The target was the bacterial protein uL13, a component of the large ribosomal subunit. Its site comprised a helical surface rich in basic and hydrophobic side chains, with an adjoining strand and loops.

Target sequence: MKTFVAKPHEVKRDWFVIDAKGKVLGRVASEVARRLRGKHKPEFTPHVDTGDYIVIINAADIVVTGNKAQDKKYFRHTTYPGGIRETNFEKLQERFPGRAIQKAVKGMLPKGPLGYAMIKKLKVYAGAEHPHTAQQPKPLDI

Starting binder, a 78-residue minibinder: GIISERAWERILRLIRERAEEGNPVYAELYEIVKMLDPDESLENKMNWILVFIEDKSKSKQEEVGRKMEEIIEIDENQ

Here is the predicted structure of the unmutated complex.
Amino acid sequence: MKTFVAKPHEVKRDWFVIDAKGKVLGRVASEVARRLRGKHKPEFTPHVDTGDYIVIINAADIVVTGNKAQDKKYFRHTTYPGGIRETNFEKLQERFPGRAIQKAVKGMLPKGPLGYAMIKKLKVYAGAEHPHTAQQPKPLDI
Amino acid sequence: GIISERAWERILRLIRERAEEGNPVYAELYEIVKMLDPDESLENKMNWILVFIEDKSKSKQEEVGRKMEEIIEIDENQ
Repeated sequence: MKTFVAKPHEVKRDWFVIDAKGKVLGRVASEVARRLRGKHKPEFTPHVDTGDYIVIINAADIVVTGNKAQDKKYFRHTTYPGGIRETNFEKLQERFPGRAIQKAVKGMLPKGPLGYAMIKKLKVYAGAEHPHTAQQPKPLDI
Repeated sequence: GIISERAWERILRLIRERAEEGNPVYAELYEIVKMLDPDESLENKMNWILVFIEDKSKSKQEEVGRKMEEIIEIDENQ
């Protein structure tokens, strides 16, 4: 038996595409974070980024359960003194589609440079089109 | 919410200038901007910046977030 330790420049990474339309935010974010961290791979090593690239399309159409569209709160900045207001998921998706996904995923990733490397592999698009066709991302149904 | 190229350029200039002045929050934002894929949409890049600002201490995020919102609101009102 040999002890496997992944080396960063030797990690092979796949590309996946997830259609977020109609999917529940928390479920998407959990699976995305797991794959960005590489926890799905046998070569997972805690201090090395072994994860894959994830493309999310139709991020504008992701859903939350129950009354969370109005009740789940986010902060927005304003130009006024004391300038932070609450907003909700519904309004956030209108102004910044995909931001809720990015926030939820970031909260599940390591802090610092390792987490930044994982964030770099997440590509979020509001609509159905993305510029990563050359990478031939594999569909992932979750 | 589409961020115009002009608004993005203003945000980049703000981040770079304040990072060069030694502001630690803007320096971190500048490192994030430099590592983002150039093929990403401006909206995706802006969302990352806003998410990173939201995670800072309230005193630090308030001023940085206010300046970002000023640029975004001007762009939305044109």

The binder engaged the site mainly through its third and fourth helices. Each trial made replacements in the parent sequence, meaning the best binder found up to that point. All structures and outcomes were computed rather than measured.

In the first trial, N44S/E69D left predicted binding essentially unchanged. Ser44 in helix 3 kept the hydrogen bonds to target Gln102 but lost the one to the backbone of target Val124. Asp69 in helix 4 gave up a salt bridge to target Arg95 and only grazed target His77 and Thr78. The lost contacts were apparently dispensable or offset, and the parent sequence was retained.

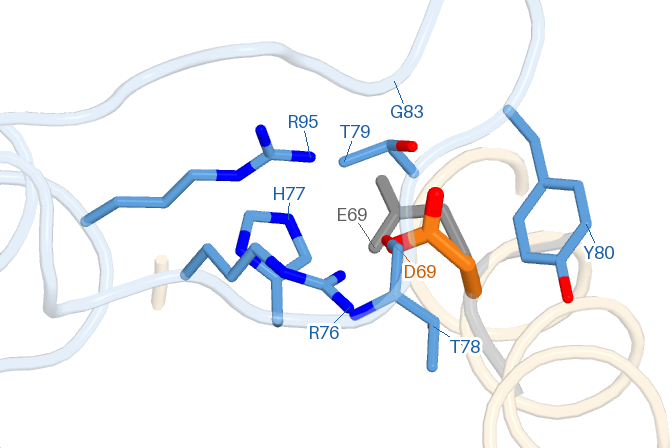
E69D near target His77, Thr78 and Arg95, with the old side chain gray, the new one orange and target residues blue. Here and below, any dashes link polar atoms that lie close in one sampled model; the text goes by what most predictions agree on, which may be fewer bonds.

The E40Y/E73N variant looked like a far worse binder than the parent sequence, and could not be placed reliably on the target. Binder Glu40, in a loop, had formed a salt bridge with target Lys123, and Glu73, in helix 4, with target Arg76. Neither tyrosine nor asparagine carries the charge to sustain such pairs.

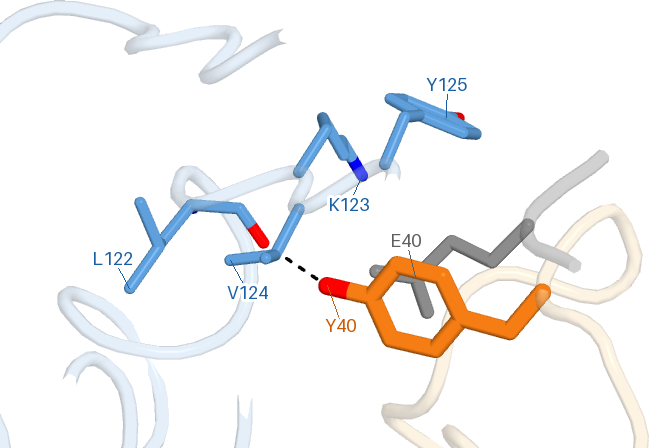
E40Y beside target Lys123 and Tyr125.

For binding the target, D39V/E54D was predicted to be highly detrimental, leaving no dependable model of the complex. Binder Asp39 had lain in a loop at the fringe of the interface. Glu54, in helix 3, had bridged target Arg99 and Lys103 and hydrogen-bonded to the backbone of target Phe75. Aspartate keeps the charge with less reach, but either replacement could have been responsible.

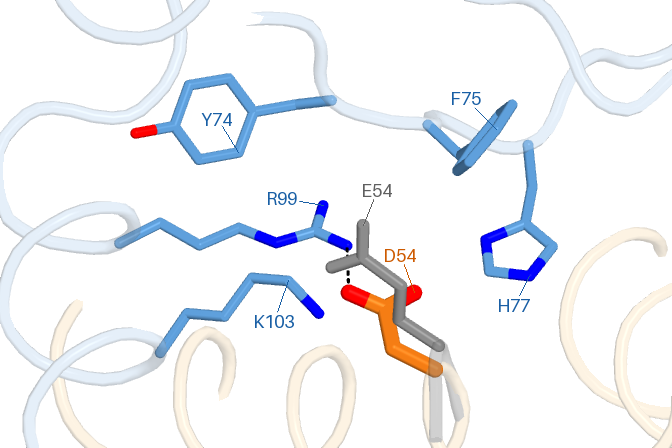
E54D with target Phe75, Arg99 and Lys103.

Relative to the parent sequence, E28M/F52M made the modelled interaction much weaker, and its geometry uncertain. Binder Glu28 in helix 2 had hydrogen-bonded to target Tyr116, while Phe52 in helix 3 rested against target Lys106, Tyr116 and Ile119. Methionine offers neither a good hydrogen-bond acceptor nor a flat ring, so both contacts with the tyrosine may have suffered.

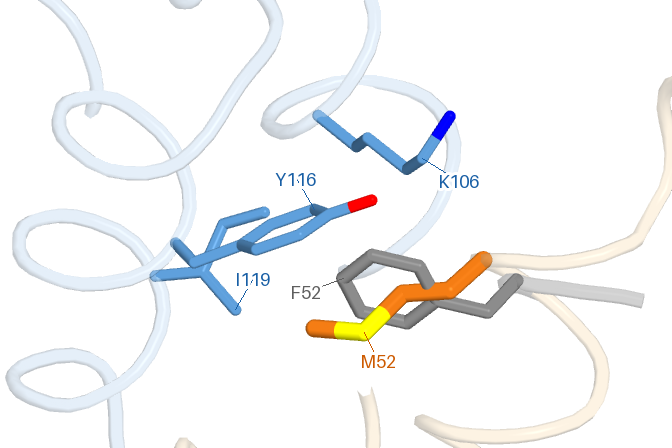
F52M facing target Lys106, Tyr116 and Ile119.

E54Y/E73R was predicted to be a much poorer binder, with no settled orientation. Tyrosine removed the binder's charge opposite target Arg99 and Lys103, and arginine put a positive charge where the binder had paired with target Arg76. Both plausibly suited this basic surface badly.

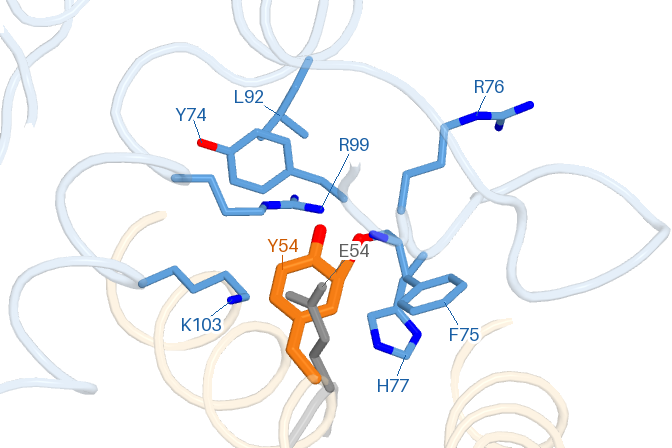
E54Y among target Phe75, Arg99 and Lys103.

D39E/E76K seemed, in the model, to disfavor complex formation. Binder Glu39 found no lasting partner. In helix 4, the salt bridge from Glu76 to target Arg95 gave way to a lysine close to that same arginine, suggesting repulsion. Binder Trp48 and Arg66 also lost packing, although Ile32 and Gln61 gained contacts.

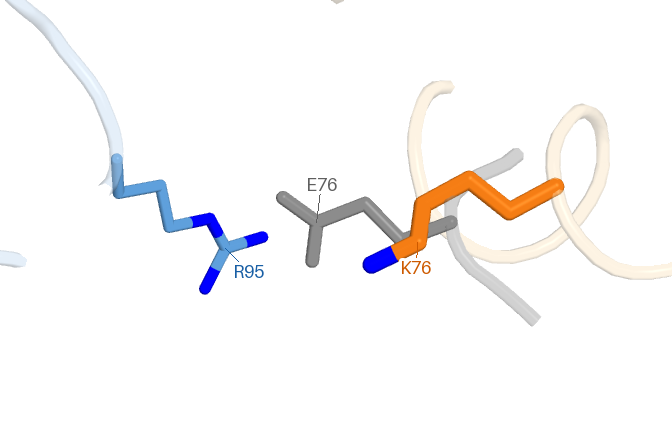
E76K next to target Arg95.

Predicted binding of the E28R/L50V variant was severely impaired, and no trustworthy complex emerged. Binder Glu28 had hydrogen-bonded to target Tyr116, and Leu50 in helix 3 had packed against target Phe96 and Arg99. Valine is shorter and less favorable in a helix, though its effect could not be separated from the charge reversal.

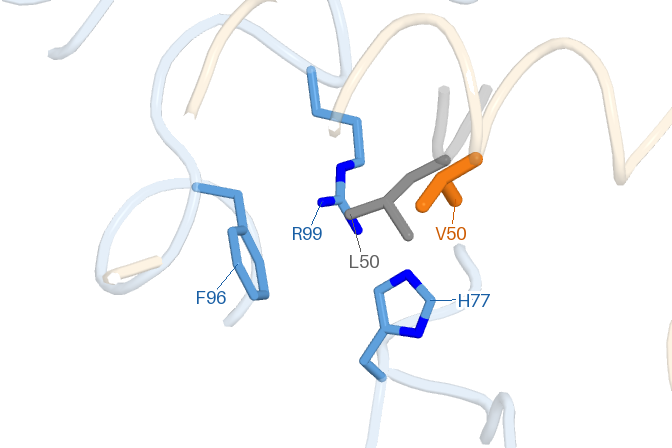
L50V opposite target Phe96 and Arg99.

The D37Q/E62N variant looked like a considerably worse binder in the prediction. Gln37, in a binder loop, lost the aspartate's salt bridge to target Lys123. Asn62 in helix 4 lost the glutamate's hydrogen bonds to the backbone of target Gly82 and Gly83, and merely brushed that region. New packing between binder Glu54 and target Phe75 evidently did not compensate.

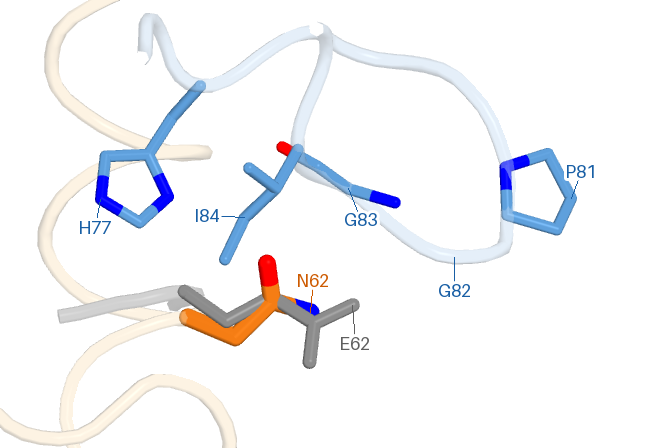
E62N near target His77, Gly82, Gly83 and Ile84.

V51D/I53Y, both in helix 3, was computed to be very detrimental to binding, with no reliable placement. Binder Val51 had nestled against target Gln102, Lys103 and Lys106, whereas Ile53 scarcely reached target His77. Lysines offer hydrocarbon stems as well as charged tips, so an aspartate may have been costly to bury there. The bulkier tyrosine may also have interfered.

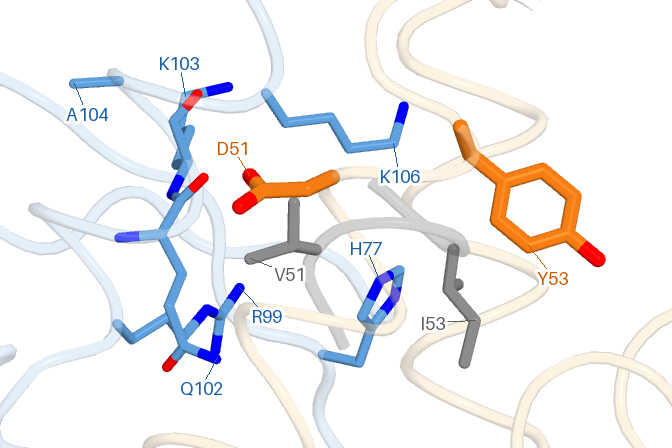
V51D/I53Y laid onto the parent's pose, with target His77, Gln102, Lys103 and Lys106.

E54M/E69R made the predicted interaction far weaker and left the complex ill defined. Binder Met54 could not form salt bridges with target Arg99 and Lys103, and Arg69 introduced a like charge where glutamate had paired with target Arg95. Poorer charge complementarity was a likely cause.

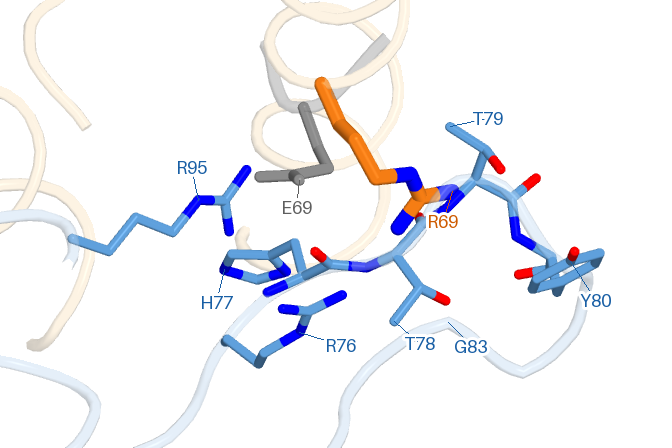
E69R laid onto the parent's pose, near target His77, Thr78 and Arg95.

G65F/R66Q, in helix 4, probably gave a much worse binder, for which no convincing arrangement was computed. Binder Gly65 had lain just within reach of target His77, and Arg66 had leaned on target Thr79. A phenyl ring in place of a hydrogen may have crowded the interface, but the old contacts did not settle the cause.

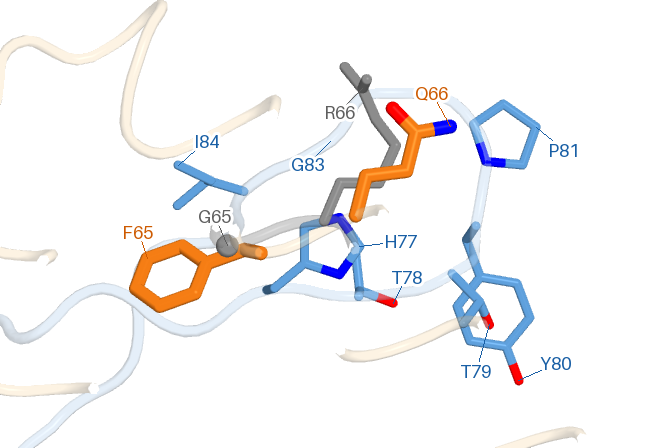
G65F/R66Q beside target His77, Thr78 and Thr79.

D39E/E54I appeared strongly to disfavor complex formation, and the model found no secure fit. The change at binder position 39 was conservative and peripheral, whereas Ile54 could make none of the glutamate's polar bonds to target Phe75, Arg99 and Lys103. Every variant lacking an acid at position 54 had fared badly, though each carried a second replacement.

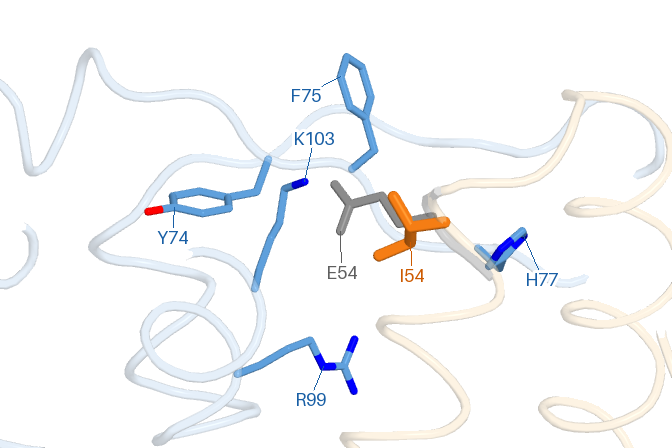
E54I with target Phe75, Arg99 and Lys103.

Modelled binding of F52W/E62Q was greatly impaired, and the binder's position was unresolved. Tryptophan enlarged the binder ring that had rested on target Lys106, Tyr116 and Ile119. Glutamine neutralized the carboxylate that had accepted hydrogen bonds from the backbone of target Gly82 and Gly83. Crowding or weaker hydrogen bonding could have explained the loss.

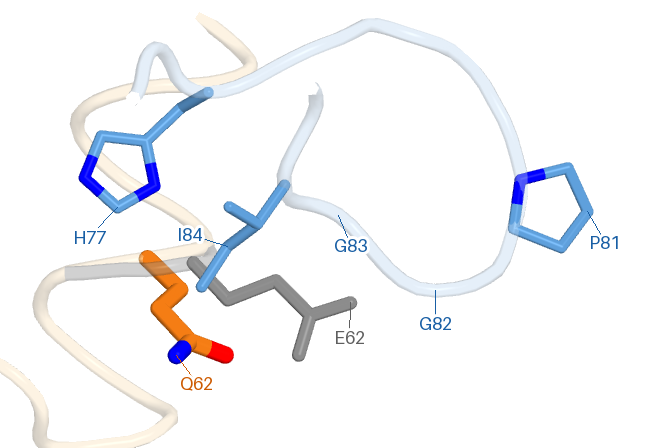
E62Q near target Gly82 and Gly83.

The N44Q/E69L variant looked like a better binder in the prediction, and its pose shifted. Gln44 relinquished target Gln102, kept a hydrogen bond to the backbone of target Val124 and packed against target Lys123. Leu69 exchanged the glutamate's salt bridge and contacts with target His77 and Thr78 for packing against target Asn88, Lys91, Leu92 and Arg95.

Elsewhere, binder Ile2 and Ile3 reached target Phe96 and binder Glu43 bonded to the backbone of target Ala126, while binder Glu28 lost its bond to target Tyr116. Added nonpolar contact may have driven the gain, though neither replacement was tested alone. This variant became the parent sequence.

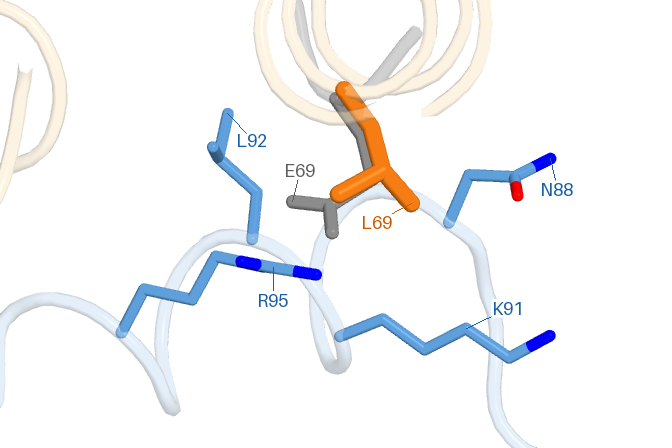
E69L with target Asn88, Lys91, Leu92 and Arg95, the old binder laid onto the new pose.

As far as predicted binding went, L50Q/L69V was sharply detrimental, yielding no credible complex. Binder Leu50 had covered target Leu92, Phe96 and Arg99, and Leu69 had also touched target Leu92. A polar glutamine and a shorter valine probably undermined this shared hydrophobic patch.

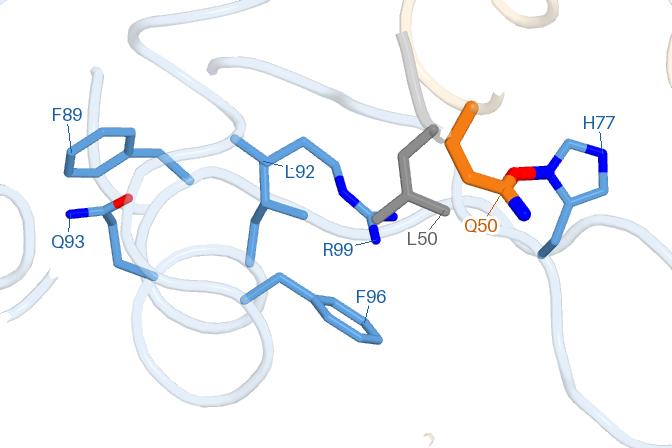
L50Q facing target Leu92, Phe96 and Arg99.

Relative to the parent sequence, E54D/R66E made the computed interaction stronger. Binder Asp54 kept the hydrogen bond to target Gln93 and the salt bridge to target Lys103, but let go of target Phe89 and Arg99. Glu66 barely reached target Asn88, against which the arginine had packed. These losses did not explain the gain, which may have reflected a more negative binder facing a basic surface. E54D had earlier fared badly alongside D39V, so the accompanying replacement or the pose apparently mattered. Both replacements were carried forward.

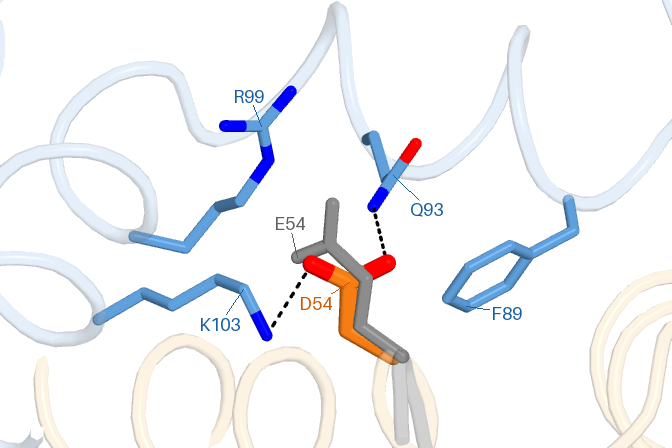
E54D among target Phe89, Gln93, Arg99 and Lys103.

N47W/L50M, in helix 3, was predicted to be a far worse binder. Trp47 spread across target Phe96, Pro97, Gly98, Gln102 and Val124, but lost the asparagine's hydrogen bonds to Gln102 and the Val124 backbone. Met50 kept target Leu92 and Phe96 and traded target Arg99 for Phe89 and Gln93. Binder Ile3 and Glu43 also lost contacts, suggesting that added bulk disturbed the surrounding fit.

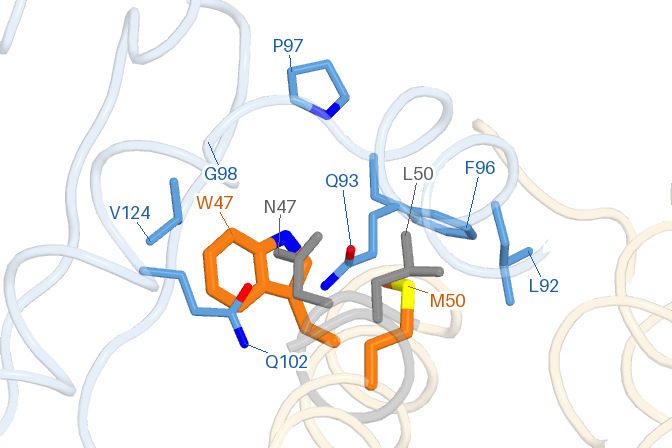
N47W/L50M with target Leu92, Phe96, Gln102 and Val124.

The best design overall was therefore N44Q/E54D/R66E/E69L, which had a confidently modelled interface and was predicted to bind far better than the starting binder.

Final sequence: GIISERAWERILRLIRERAEEGNPVYAELYEIVKMLDPDESLEQKMNWILVFIDDKSKSKQEEVGEKMLEIIEIDENQ

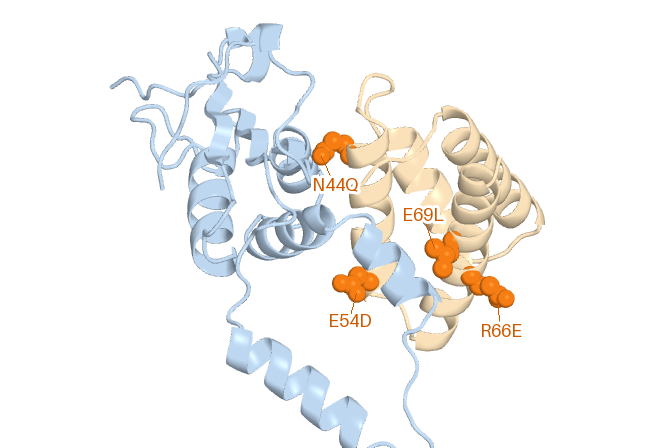
The final complex, with the target pale blue, the binder pale orange and side chains that differ from the start as orange spheres.

The predictions favored a hydrophobic core on target Leu92 and Phe96, built from binder Leu50 and Leu69 with support from Met46, Met68 and Ile72. Binder Val51 and Trp48 extended the packing to the stems of target lysines and to target Ile119. Along the target's strand, they favored amides at binder positions 44 and 47, hydrogen-bonded to the backbone around Val124.

Around this core they favored acids: binder Glu40 for target Lys123, Asp54 and Asp55 for target Lys103 and Lys106, and Glu73 and Glu76 for target Arg95, with Glu62 hydrogen-bonded to target Asn88. Although only paired replacements were examined, the predictions argued against positive charges facing the target's arginines, removal of the acid at binder position 54 or 62, polar or shortened side chains in the core, and added bulk at binder position 47, 52 or 65.